# A minibinder against a Bradyrhizobium ester cyclase

A tryptophan sits on a strand of the target, an ester cyclase from Bradyrhizobium, in a site that mixes hydrophobic side chains with charged ones. An 85-residue minibinder was varied against this site, with each mutation made in the best design so far, called the parent sequence. All structures and outcomes here came from computation, and are plausible predictions that have not been checked by experiment.

Target sequence (possibly one domain of the protein): MACATGNGSPAASAETVGSLLLDRYVAAVNAHDTAKFPELFTETYIQHSGRSPSGLSAQIENFHRILVSMPDVQLRVDDRIIAGDKVVARTTYSATHTQTIRDVPPTGKAFTFRTIDIWRVENGKFAEHWDLTDLSEVLNKLRGG

Starting binder: MTPEEQALARRFQEAFGEDPAKVLPGPDSVSFTNGSGDLVLRVERRPDSFKLFLRDADDDDEDEYAEITFTPEEFEALASGFRPR

Here is the predicted structure of the unmutated complex.
Amino acid sequence: MACATGNGSPAASAETVGSLLLDRYVAAVNAHDTAKFPELFTETYIQHSGRSPSGLSAQIENFHRILVSMPDVQLRVDDRIIAGDKVVARTTYSATHTQTIRDVPPTGKAFTFRTIDIWRVENGKFAEHWDLTDLSEVLNKLRGG
Amino acid sequence: MTPEEQALARRFQEAFGEDPAKVLPGPDSVSFTNGSGDLVLRVERRPDSFKLFLRDADDDDEDEYAEITFTPEEFEALASGFRPR
């Protein structure tokens, strides 16, 4: 626990705001608890992924579906970049394949998959999201193995 | 493409691509395919911006791309911020 005193920054930098928001998101994901999502995502949260609809409620529902599919999922941030009002994270998810995921029956194997997430931050919350993931390739490899 | 643009594009590809994912350079763009040959990322340089086209290769919505536009300052931060593997 470090107490940062003497904070003379006249305004919280976009870098500080974005980085803290990401830390809180990662903590919520790893706690498997969406109780703080209303503090992290705007009500209208625009989702560009074709896999989920937009909106805070949809984001909560989407995470619950992830927990059904990967009950032991954990998230690690490998890189983060704050660029203007954008937060970019390169991440690794870890899980055990105990459930059917995207029509791939469980194999019992531990696996990882990666994402790049890009968020636009608005008023201290994530307001818009784009992503890339290799989950399909990883699942195909599990199916073949 | 400038060396910075190439470095950023490669870092995106390395995050998701498997060897031998394909890199398709162009005069004002670079594109990346996954191992199945699907385009998953394209970076286009524009006069005053950079546009990224992202596709989830997971699903049957094969023609759906998300788009995001970065200012040159944002793009430079991205290019310089990712660490090499």

## The acidic loop and the contacts with the target's strands

The D56M variant's predicted binding fell far below that of the parent sequence. Binder D56, in an acidic loop, had only grazed target R51, and with methionine there the binder could not be placed reliably. The aspartate may have shaped the loop or suited the nearby positive charge, but so light a contact did not explain the size of the loss.

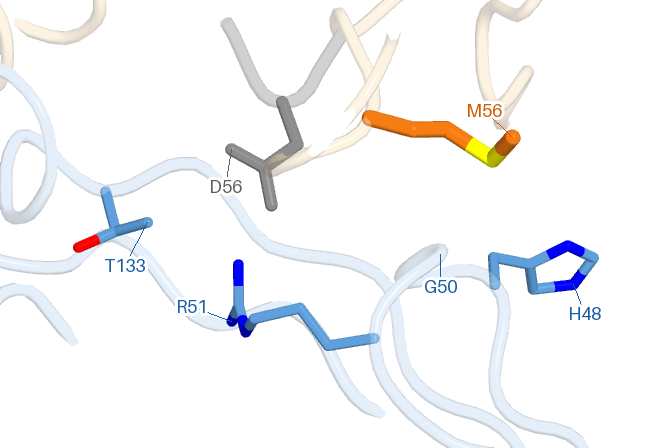
D56M near target H48, G50, R51 and T133, with the old side chain in gray, the new one in orange and target residues in blue. Each close-up shows one of several predicted models, with close polar atoms joined by dashes; the text goes by what most predictions agree on, which may be fewer bonds.

Once F82L was introduced, the binder became a weaker one in the model. F82, in the binder's C-terminal loop, had lain against target D79, I81 and R90, whereas leucine reached only I81. The neighboring binder R83 also lost its salt bridge to target D79 and its hydrogen bond to the D78 backbone. Small gains elsewhere did not compensate, suggesting that this patch needed the broad aromatic ring.

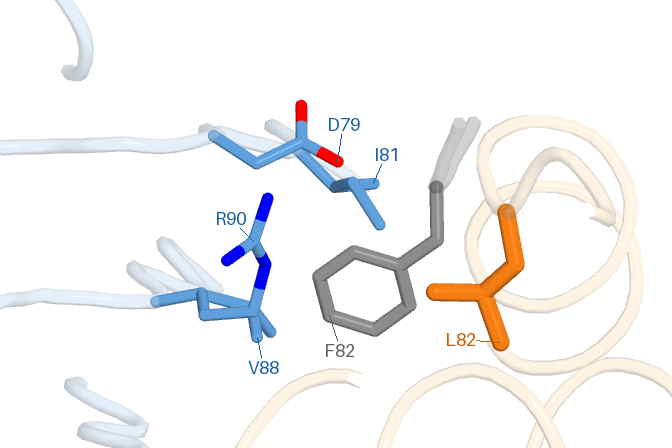
F82L with target D79, I81, V88 and R90.

The L54N variant, built from the same parent sequence, was predicted to be by far the weaker binder. L54 on the binder's fourth strand had rested against target L132, and asparagine left no trustworthy model of the complex. A polar amide probably fitted poorly where two leucines had shielded each other from water.

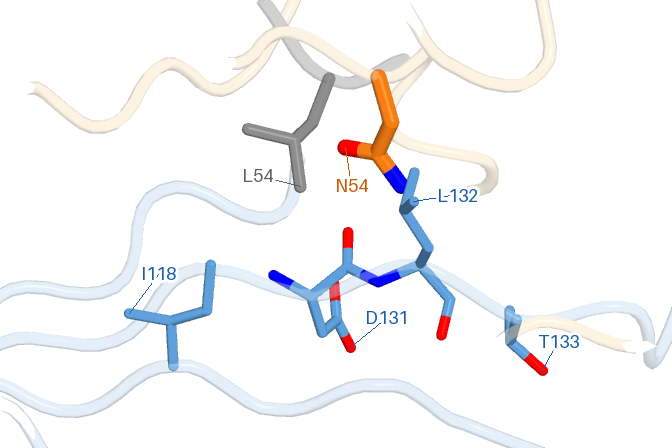
L54N laid onto the earlier design's pose, with target I118, D131, L132 and T133.

In computed binding, the F12L variant underperformed the parent sequence. F12 on the binder's first helix had pressed against target I116, which the shorter leucine hardly reached. Binder R83 again lost its bonds to target D78 and D79. Hydrophobic character alone was apparently insufficient without the reach of the ring.

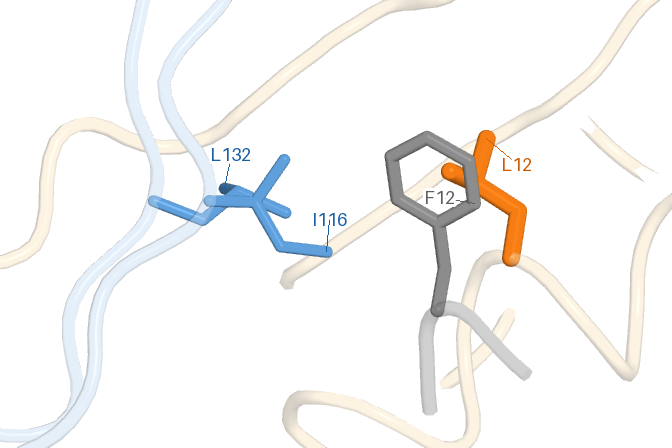
F12L with target I116 and L132.

With L54F, the binder was also expected to bind less tightly. Phenylalanine kept the leucine's contact with target L132 and added I118 and D131, so more contact did not mean a better design. The ring may have crowded the site or sat unfavorably against the aspartate. Taken with L54N, this suggested a need for a nonpolar side chain of moderate size.

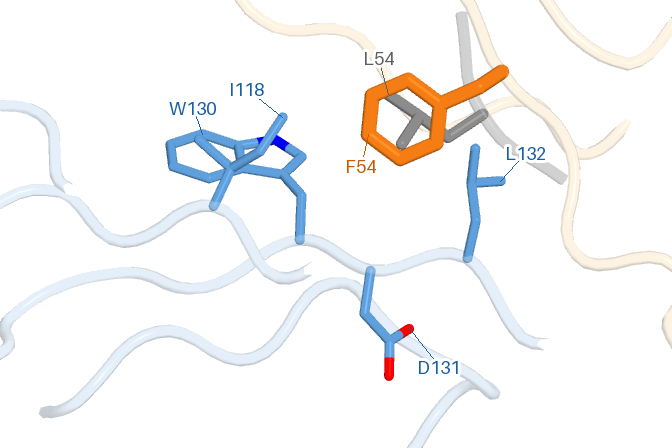
L54F with target I118, W130, D131 and L132.

## Polar contacts and the rim

The N34S variant was modelled as a much weaker binder than the parent sequence. N34, in a binder loop, had formed a hydrogen bond with target E137, and the serine variant had no dependable bound arrangement. Serine may have been too short for that bond, or less able to support the loop's shape.

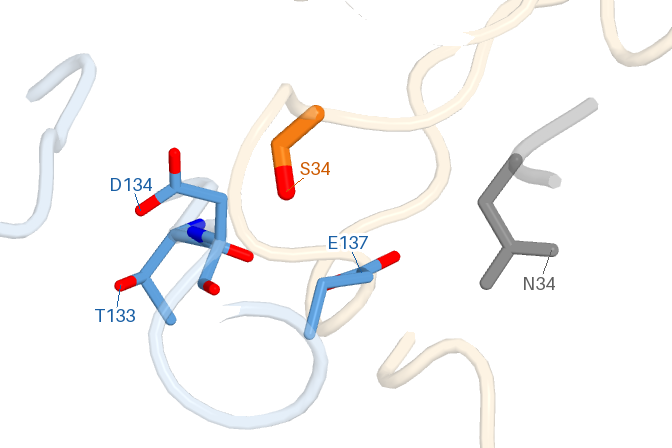
N34S laid onto the earlier design's pose, with target T133, D134 and E137.

The A57S variant's predicted binding paralleled that of the parent sequence. A57 in the binder's acidic loop had only brushed target S136, and serine made no lasting contact. The added hydroxyl seemed to have nothing to engage, and the mutation was not kept.

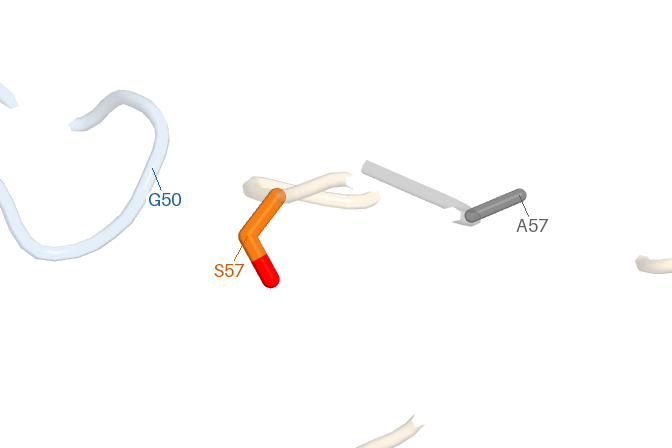
A57S near target G50, with the old binder laid onto the new pose.

Once E74S was introduced, computed binding became far weaker. E74 on the binder's second helix had leaned on target A83 and formed a salt bridge with K86, despite the like charge of target D85 nearby. With serine, the model could not settle on a placement. The glutamate's length and charge probably mattered more than any repulsion from D85.

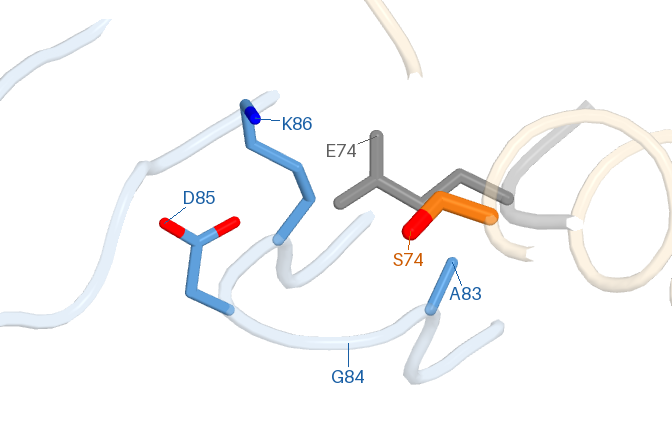
E74S with target A83, G84, D85 and K86.

Built from the parent sequence, the E64S variant was predicted to be neither stronger nor weaker. Neither glutamate nor serine at this binder loop position touched the target consistently. Contacts shifted elsewhere without a net effect, and E64 stayed.

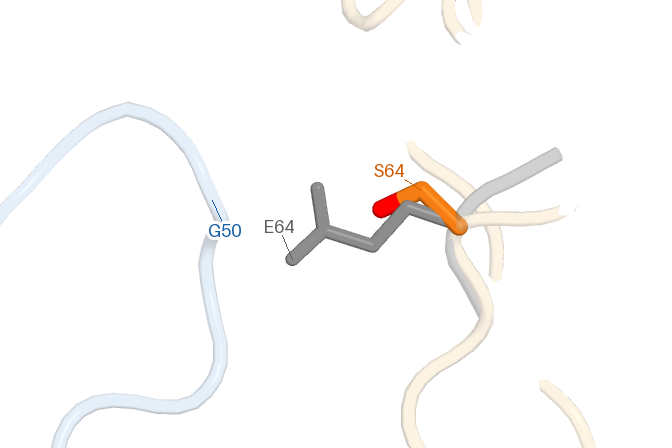
E64S near target G50.

The V40A variant's modelled binding was far poorer than that of the parent sequence. V40 on the binder's third strand had only skimmed target L132, yet with alanine no convincing complex emerged. The contacts did not account for this. Valine favors strands more than alanine does, so it may have supported the binder's own fold.

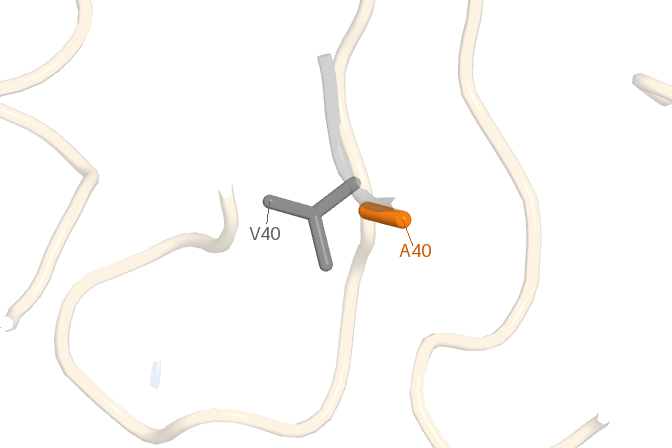
V40A laid onto the earlier design's pose, with no target residue close enough to draw.

## The face of the second helix

With A77K, the binder became a tighter one in the prediction. Binder A77 had made only glancing contact with target I81 and A83. Lysine lay along target I82 and A83, formed a hydrogen bond to the I82 backbone, and made a salt bridge with E15 on a target helix. Binder D58 also gained contact with target R51. The long side chain with its charged tip probably reached polar partners that alanine could not. This variant became the parent sequence.

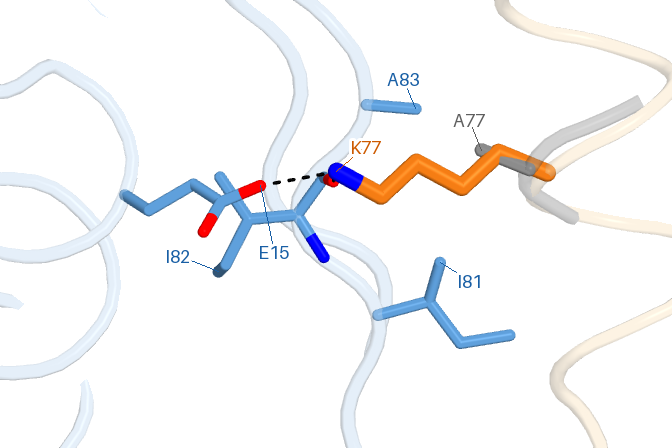
A77K with target E15, I81, I82 and A83.

The L78I variant was built on A77K and was computed to be the stronger binder of the two. In that background, binder L78 had contacted target V88, while isoleucine contacted both V88 and A83. Binder F82 gained contact with target R90, although binder I68 drew away from target I118, and binder K77 no longer lay along target I82. Branching nearer the backbone seemed to fit this small hydrophobic patch better. A77K+L78I was carried forward as the parent sequence.

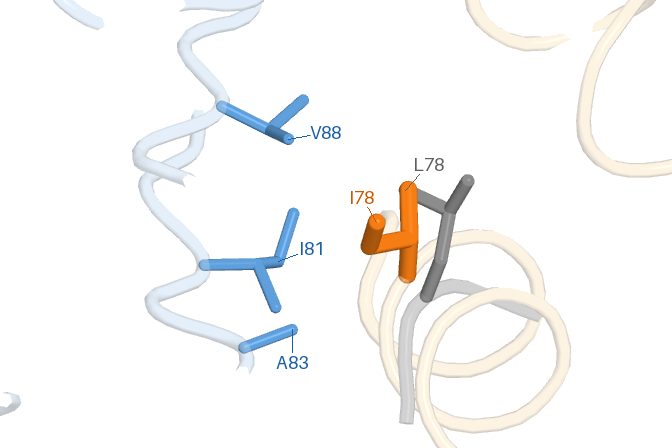
L78I with target I81, A83 and V88.

## The outer loops and the start of the second helix

The L39R variant's expected binding matched that of the parent sequence. Binder L39, in a loop, had made no persistent contact, whereas arginine met target E137 in a salt bridge. Binder N34 also bonded to E137, while a hydrogen bond to the target G50 backbone passed from binder D56 to D59. A salt bridge at the rim may have offered little over contact with water, and L39 was retained.

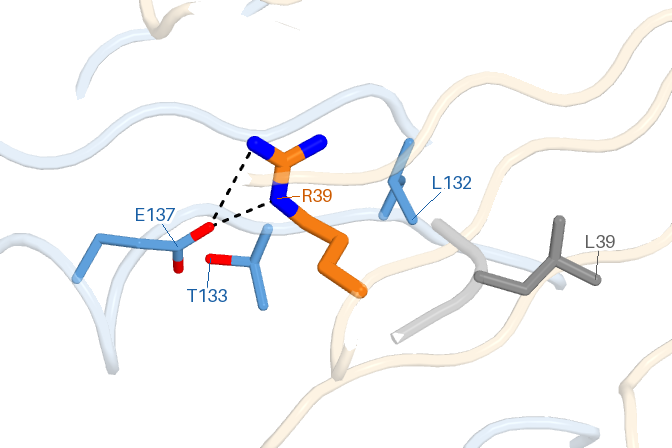
L39R with target L132, T133 and E137, the old binder laid onto the new pose.

After D59A, the binder was neither tighter nor weaker in the model. Aspartate and alanine at this position in the binder's acidic loop both just grazed target R51. The charge appeared dispensable, but removing it brought no advantage, and the mutation was set aside.

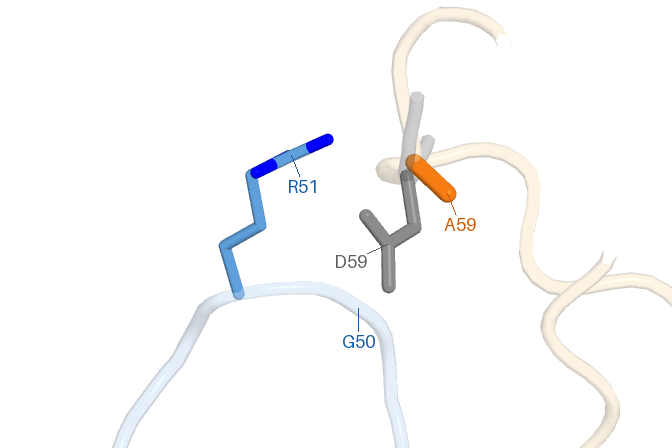
D59A with target G50 and R51.

The E73A variant was predicted to be about as strong a binder as its parent sequence. Position 73 on the binder's second helix stayed clear of the target with either side chain. Elsewhere, binder E18 gained a salt bridge with target R114, and binder R83 approached the like charge of target R90. E73 was left in place.

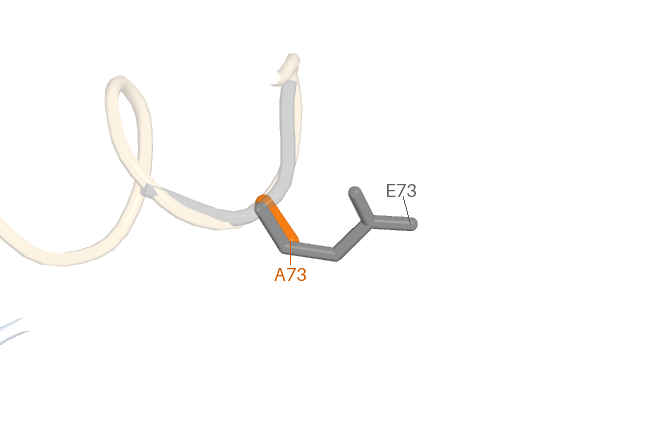
E73A, with no target residue close enough to draw.

The E74S variant, this time made in A77K+L78I, underperformed the parent sequence by a wide margin in predicted binding. Binder E74 had still contacted target A83 and paired with K86, and serine again left the binding mode unresolved. The nearby K77 and I78 of the binder apparently could not stand in for the glutamate.

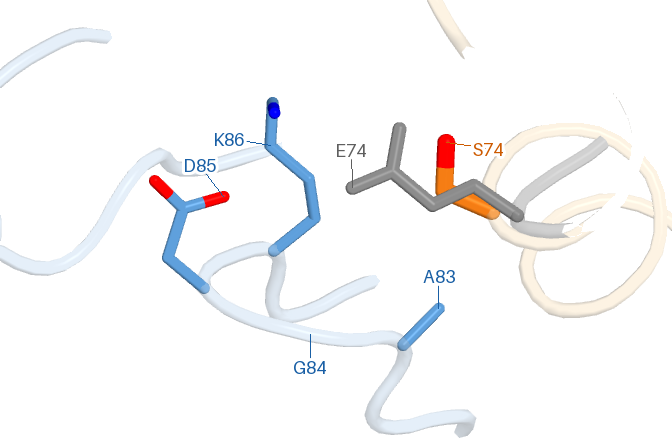
E74S laid onto the earlier design's pose, with target A83, G84, D85 and K86.

Introducing D59Y left computed binding about where it had been. Binder D59 had only skirted target R51, while tyrosine lay against target G50 and formed a hydrogen bond to its backbone. Aspartate, alanine and tyrosine thus all fared alike, suggesting a tolerant, exposed position. The parent sequence kept D59.

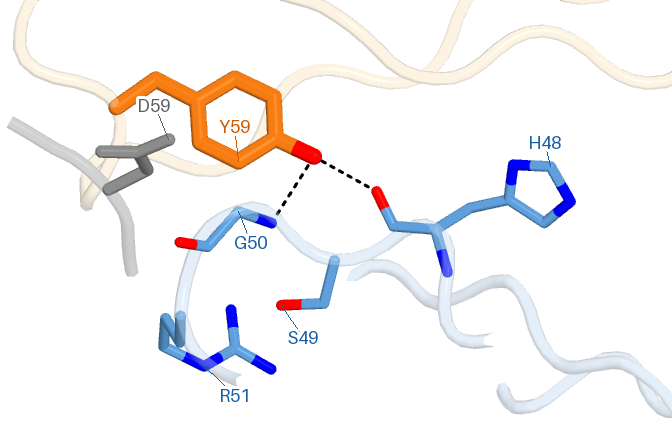
D59Y with target H48, S49, G50 and R51.

## The C-terminal loop and the fifth strand

The F82L variant, now built from A77K+L78I, was modelled as the weaker binder. Binder F82 had spanned target D79, I81, V88, R90 and I116, and leucine kept only I81 and V88. No loss was seen at binder R83 this time, which pointed to the ring's own coverage as the likely cause in both backgrounds.

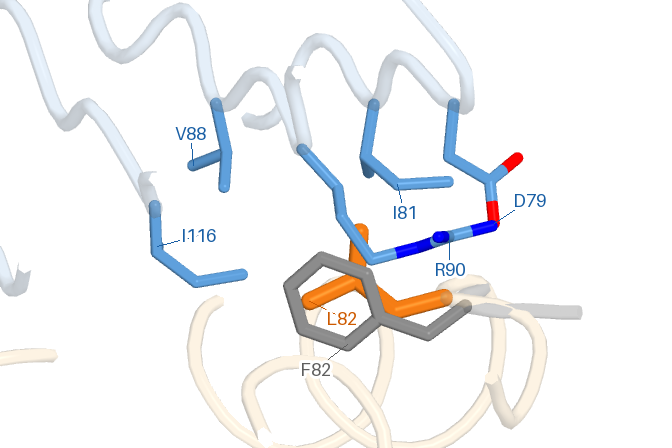
F82L with target D79, I81, V88, R90 and I116.

The I68V variant's predicted binding was on a par with that of the parent sequence. I68 on the binder's fifth strand had rested on target W130. Valine preserved that contact and also met target I118, while binder F70 gained contact with target K86. Either branched side chain seemed to suit the tryptophan, and the mutation was not adopted.

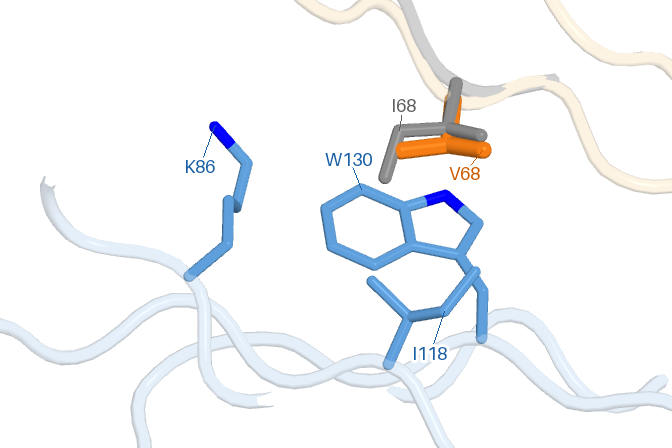
I68V with target K86, I118 and W130.

## The interface as a whole

The best design was A77K+L78I. It was predicted to bind far better than the starting design, and its interface was modelled with confidence.

Final binder: MTPEEQALARRFQEAFGEDPAKVLPGPDSVSFTNGSGDLVLRVERRPDSFKLFLRDADDDDEDEYAEITFTPEEFEKIASGFRPR

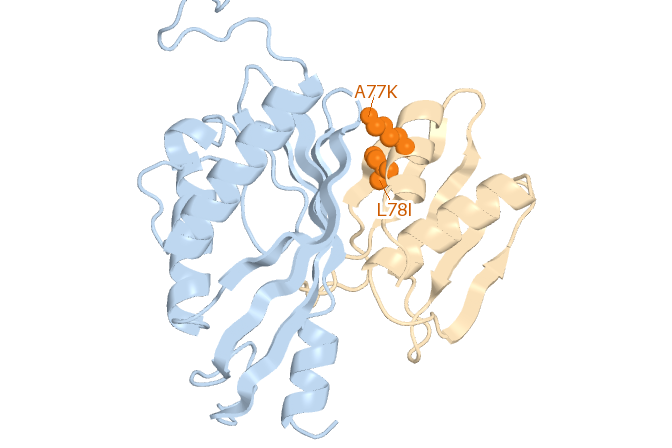
The final complex, with the target in pale blue, the binder in pale orange and the side chains that differ from the start as orange spheres.

The predictions favored close-fitting hydrophobic cover of the target's strands. That meant aromatic rings at binder position 12, over target I116, and at 82, across the patch around target I81, V88 and R90. Leucine was preferred at binder 54, against target W130 and L132, and isoleucine at 78, against target A83 and V88. Either isoleucine or valine served at binder 68. Binder F16, F70 and R83 also contacted the target, as did the backbone of binder E67 at target W130, but these positions were not varied.

Among polar contacts, the predictions favored long, charged side chains on the binder's second helix: glutamate at 74 for target K86, and lysine at 77 for target E15 and the I82 backbone. They also favored keeping binder N34, V40 and D56, the last of which formed hydrogen bonds to target S49 and the G50 backbone in the final model.

The changes to avoid, on these predictions, were shrinking the rings at binder 12 and 82, making 54 polar or bulky, shortening 34, 40 or 74, and putting methionine at 56. The substitutions tried at binder 39, 57, 59, 64 and 73 made little computed difference, even where they added a salt bridge or hydrogen bond.